# Minibinder design against a gamma-glutamylcyclotransferase AIG2-like domain

The target is a gamma-glutamylcyclotransferase AIG2-like domain-containing protein from Candidatus Pelagibacteraceae.

Target sequence: MIKALFVYGSLQPGAENEKYLKHIKGSWKEGYVLGNLVTEGWGSKIGFPVIRLNNKGDQIKGWLLESDELDRNWKMLDEFEGEEYKRSVTDIYLKDGSKQLAYIYELNE

Starting binder: RLSPEARAERSERGVRAVERALEELRAEGVVISPSMAIRSSRDLKELVERGEEVSEEELERFRASLRAQ

Every structure and binding effect here is a computer prediction, not a measurement.

## Mutant 1

The starting binder is the first reference. Its helical R26 touches the target's E16, S35 hydrogen-bonds to the target backbone at E79 and F80, and L47 has no lasting contact. Do R to K at position 26, S to N at 35 and L to R at 47 strengthen predicted binding?

Yes, stronger binding is predicted, making this the reference. K26 forms a salt bridge with the target's E16, while N35 bonds to its E79 and F80 backbone and reaches G82. R47 stays unengaged. Charge pairing and a closer fit may both help.

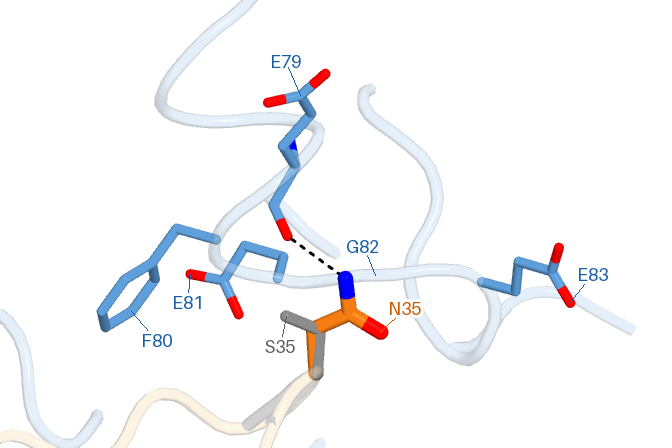
S to N at position 35 near the target's E79 to E83, with the old side chain gray, the new one orange and target residues blue. Only one of the repeated predictions is pictured each time, with dashes for its possible hydrogen bonds; the text follows the consensus of the predictions, so the two can differ.

## Mutant 2

Binder L22, in the first helix, touches the target's I46; binder K45, in the second, touches its W42. Tighter or looser binding after L to Y at position 22 and K to R at 45?

Much looser, the model predicts. No reliable bound arrangement emerges, so contacts cannot explain the loss.

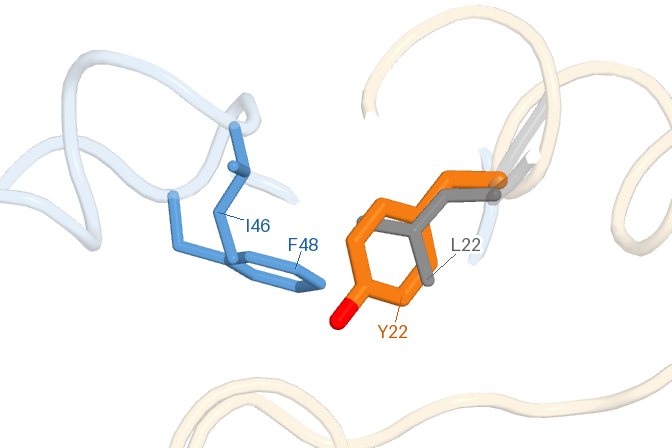
L to Y at position 22, with the target's I46 and F48.

## Mutant 3

Binder E19 lies against the target's I46, and loop residue V31 against its K19 and Y20. Do E to R at position 19 and V to A at 31 improve binding?

Yes, by prediction, and both mutations enter the reference. R19 still touches the target's I46 and adds a hydrogen bond to its K45 backbone, while A31 only grazes the surface. Longer reach at 19 or less bulk at 31 could be responsible.

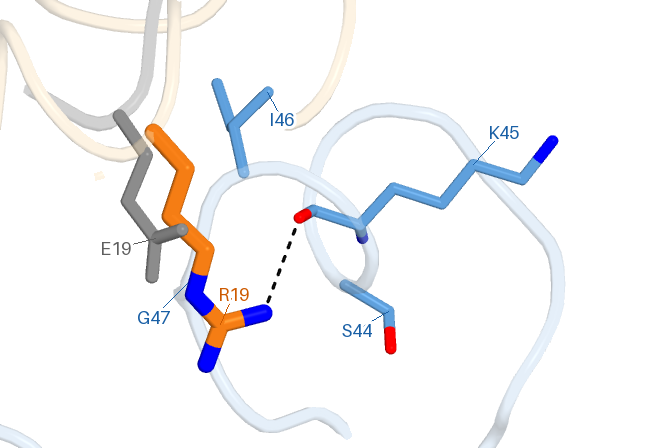
E to R at position 19, with the target's S44 to G47.

## Mutant 4

Binder S33 touches the target's F80 and bonds to its backbone; binder A37 and K45 meet the target's F48 and W42. In which direction do S to H at position 33, A to L at 37 and K to F at 45 push binding?

Sharply downward in the prediction. The binder's placement becomes uncertain. Larger side chains may crowd the target's aromatic rings.

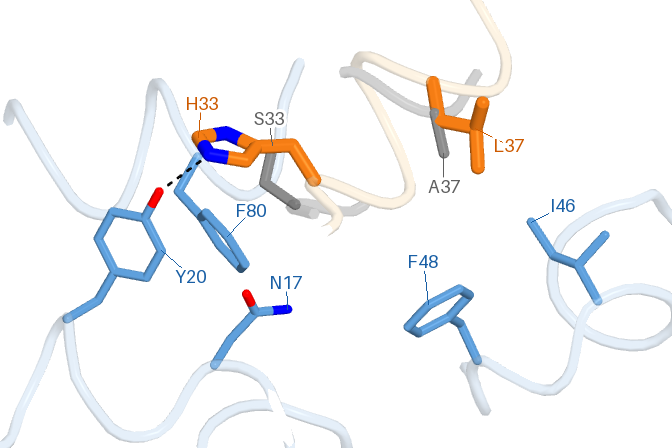
S to H at position 33 and A to L at 37, with target residues including F48 and F80.

## Mutant 5

In the second helix, P34 nestles among the target's F48, F80 and Y85, and N35 bonds to its E79 and F80 backbone. Do P to T at position 34 and N to S at 35 yield stronger binding than the reference's?

No, predicted binding weakens greatly. T34 hydrogen-bonds to the target's Y85 but leaves F80, and S35 shifts to the target backbone at E81 and E84. Proline's rigid, nonpolar ring probably helps seat the helix.

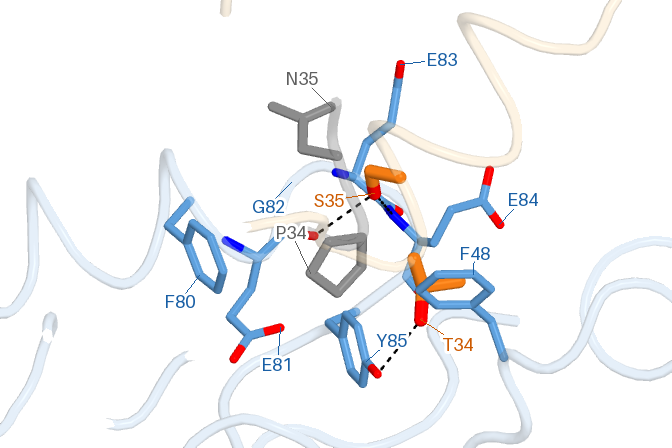
P to T at position 34 and N to S at 35, with target residues including F48, F80 and Y85.

## Mutant 6

Binder A31 skims the target around K19, A37 touches its F48, and S41 hydrogen-bonds to its W42. Tighter or looser after A to M at position 31, A to S at 37 and S to R at 41?

Far looser, as modelled. M31 reaches the target's Y20, but S37 and R41 lose their partners, and K26 leaves the target's E16. Giving up two aromatic contacts likely outweighs gaining one.

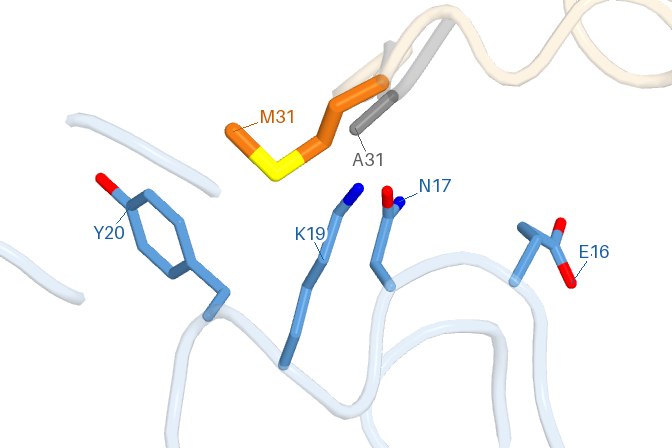
A to M at position 31, with the target's E16, N17, K19 and Y20.

## Mutant 7

Binder V18 touches the target's W42 and I46, A31 brushes its K19, and binder K45 rests against W42. Do V to F at position 18, A to V at 31 and K to L at 45 improve binding?

No, computed binding is far worse. V31 meets the target's K19 and Y20, and L45 keeps W42, but F18 only grazes I46 and S41 loses its hydrogen bond. The phenyl ring may be too large here.

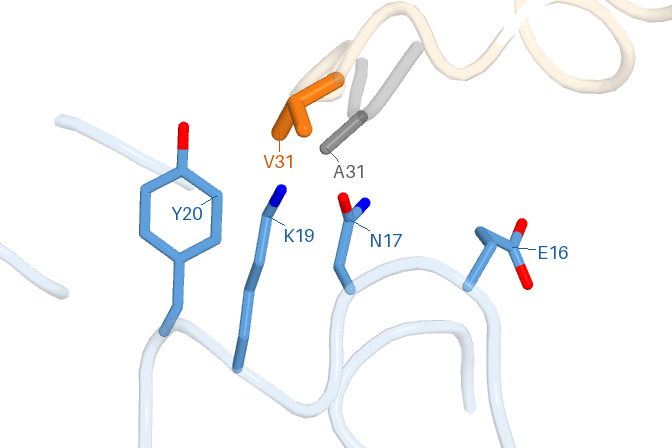
A to V at position 31, with the target's E16, N17, K19 and Y20.

## Mutant 8

In the binder's loop, A31 makes glancing contact and S33 holds the target's F80. Which way do A to K at position 31 and S to Q at 33 push binding?

Steeply downward, the model says. K31 hardly engages, and Q33 trades the target's F80 backbone for a hydrogen bond to its Y20. Binder P34 loses the target's Y85, suggesting that longer loop side chains unsettle the adjoining helix.

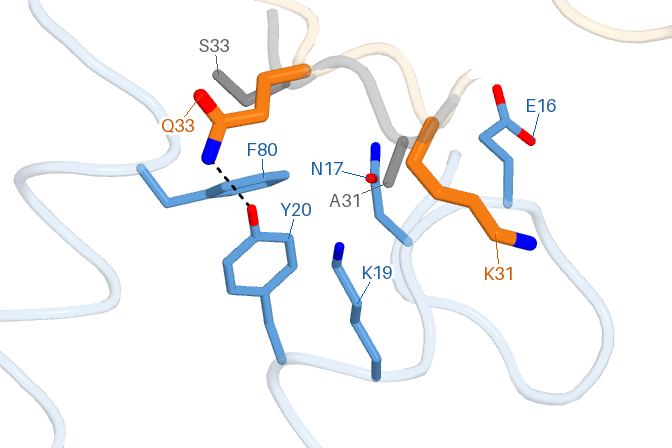
A to K at position 31 and S to Q at 33, with target residues including Y20 and F80.

## Mutant 9

Binder R19 bonds to the target's K45 backbone, K26 pairs with its E16, and N35 spans its E79, F80 and G82. Do R to A at position 19, K to R at 26 and N to S at 35 bring stronger binding?

No, it is expected to weaken. R26 preserves the salt bridge and S35 bonds to the target's E79 and F80, but the G82 contact disappears. A19 touches the target's I46 without a hydrogen bond. Shorter side chains may cover too little surface.

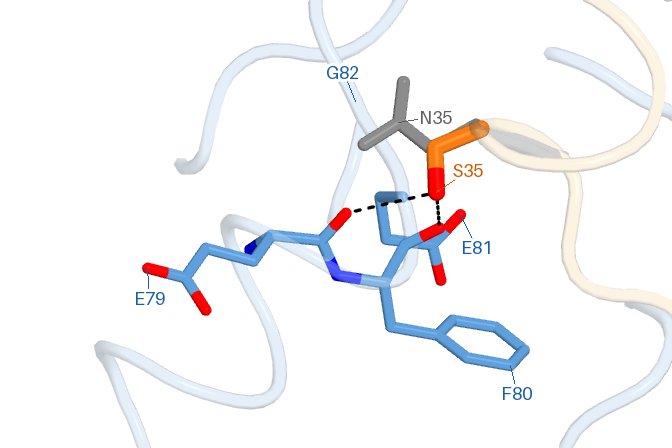
N to S at position 35, with the target's E79 to G82.

## Mutant 10

Binder R19 touches the target's K45 and I46, I32 makes a backbone hydrogen bond to its N17, and A37 meets its F48. Tighter or looser after R to D at position 19, I to Y at 32 and A to L at 37?

Much looser, by prediction. No trustworthy complex forms, leaving the cause open, though L37 also appears in mutant 4.

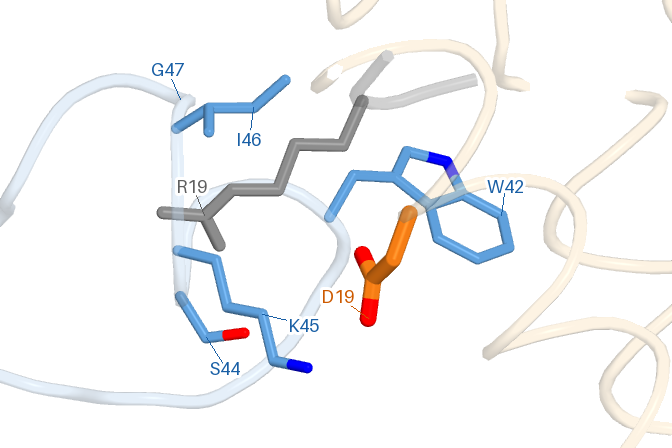
R to D at position 19, with the target's W42 and S44 to G47.

## Mutant 11

Binder L22 touches the target's I46, N35 bonds to its E79 and F80, and binder K45 meets its W42. Do L to R at position 22, N to L at 35 and K to Q at 45 improve binding?

No, modelled binding worsens. R22 leaves the target's I46 for its E16, G47 and F48, and Q45 retains W42. Leucine's side chain cannot hydrogen-bond, and L35 loses the target's E79. A new salt bridge from R22 apparently fails to compensate.

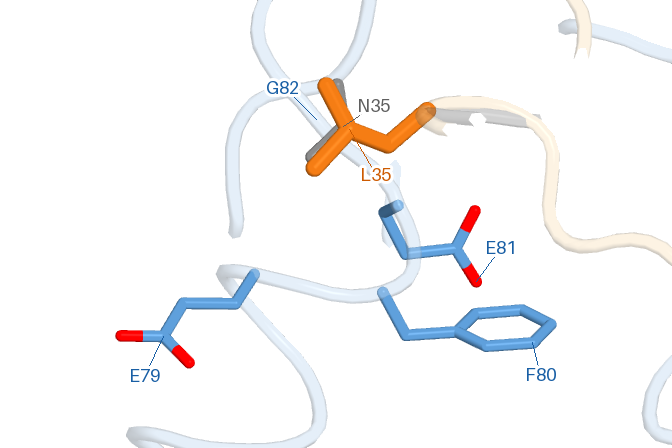
N to L at position 35, with the target's E79 to G82.

## Mutant 12

Binder L22, K26 and K45 touch the target's I46, E16 and W42, respectively. In which direction do L to G at position 22, K to R at 26 and K to M at 45 move binding?

Far downward in the model. R26 adds bonds to the target's I46 and G47 backbone, and M45 adds the target's K45. However, G22 loses contact, as does binder V18. Glycine removes a hydrophobic side chain and may loosen the helix.

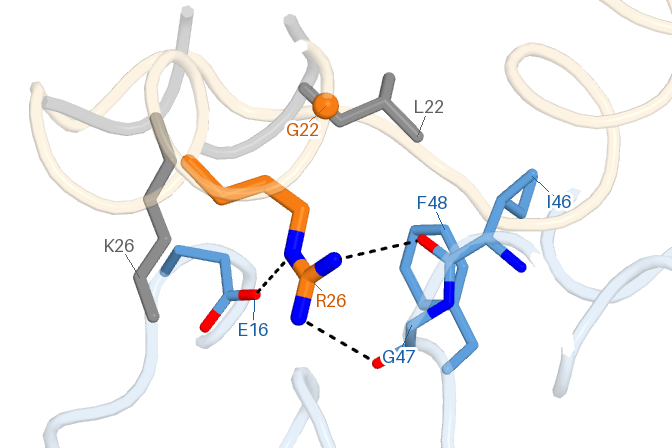
L to G at position 22 and K to R at 26, with the target's E16, I46, G47 and F48.

## Mutant 13

Binder R19 engages the target's K45 and I46, while V30 in the loop and M36 in the second helix have no lasting partners. Do R to W at position 19, V to I at 30 and M to T at 36 outdo the reference?

Yes, stronger binding is predicted, and this becomes the reference. W19 touches the target's I46, I30 and T36 stay unengaged, and hydrogen bonds from positions 19 and 33 disappear. Tryptophan may cover the hydrophobic I46 better, but the contacts alone do not explain the gain.

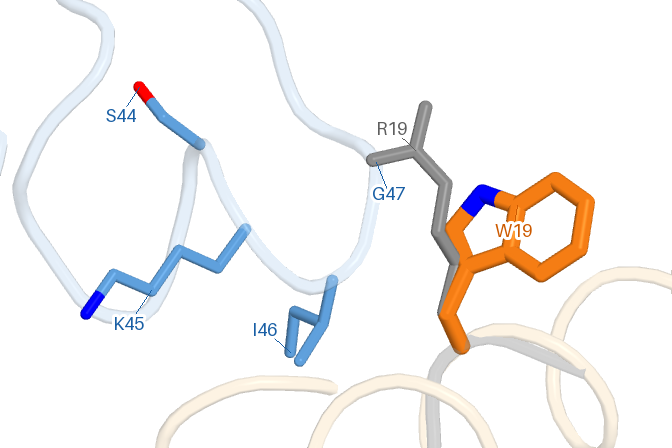
R to W at position 19, with the target's S44 to G47.

## Mutant 14

Binder S41 and K45 both touch the target's W42, the serine also through a hydrogen bond. Tighter or looser after S to Q at position 41 and K to I at 45?

Far looser, the calculation says. The model cannot place the binder reliably, perhaps because both mutations disturb the fit around that tryptophan.

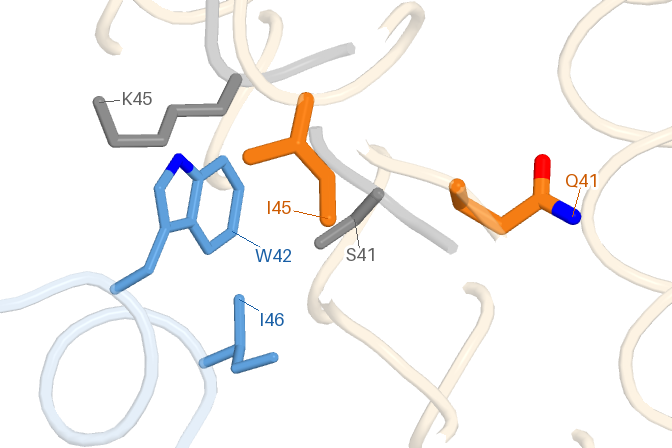
S to Q at position 41 and K to I at 45, with the target's W42 and I46.

## Mutant 15

Binder W19, A31 and V48 touch the target's I46, K19 and W42, respectively. Do W to L at position 19, A to S at 31 and V to W at 48 improve binding?

No, predicted binding is worse. L19 keeps the target's I46, S31 hydrogen-bonds to its K19, and W48 spreads across its G41, W42 and K45. These contacts leave the decline unexplained, though leucine offers less surface than tryptophan.

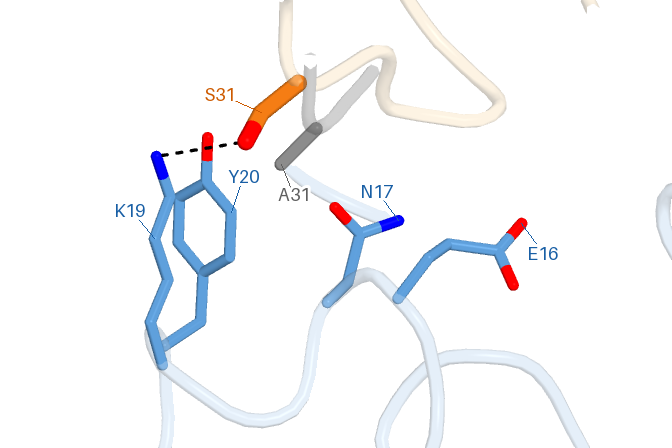
A to S at position 31, with the target's E16, N17, K19 and Y20.

## Mutant 16

Binder V18 touches the target's W42 and I46, A37 its F48, and binder K45 its W42. Which way do V to I at position 18, A to G at 37 and K to L at 45 push binding?

Strongly downward, as predicted by the model. L45 adds the target's I46, but G37 only skims F48, and I18, S41 and V48 all lose the target's W42. The helices probably shift around that ring.

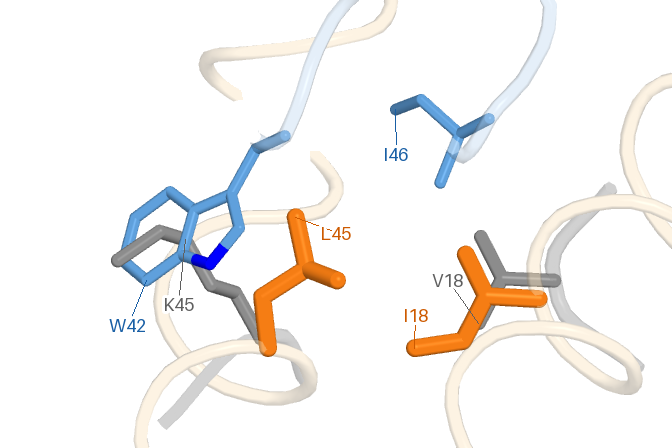
V to I at position 18 and K to L at 45, with the target's W42 and I46.

## What the predictions favor

The best design is mutant 13, which carries forward changes from mutants 1 and 3. It has a confidently modelled interface and is predicted to bind far better than the starting binder.

Final binder: RLSPEARAERSERGVRAVWRALEELKAEGIAISPNTAIRSSRDLKERVERGEEVSEEELERFRASLRAQ

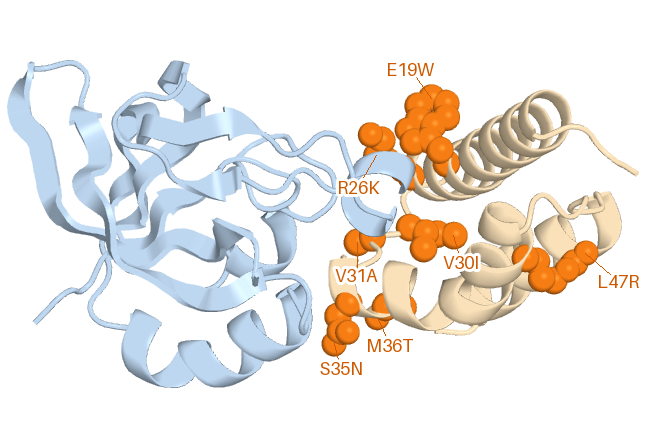
The final complex, with the target pale blue, the binder pale orange and side chains that differ from the start as orange spheres.

Because mutations always come in groups, each preference is an inference. The predictions favor surrounding the target's W42 with binder V18, I38, a small hydrogen-bonding S41, K45 and V48. The target's I46 suits nonpolar V18 and L22, plus a large residue at binder position 19, such as W or R.

Near the target's F48, F80 and Y85, the model prefers rigid P34 and compact S33 and A37. Polar N35 suits the target backbone at E79 and F80, a positive charge at 26 complements the target's E16, and the backbone of I32 holds its N17.

Avoid added bulk at binder positions 18, 31, 33, 37 and 41, glycine in the contacting helices, and replacing binder K45. Extra contacts are seldom favored when they cost the existing fit around the target's aromatic rings.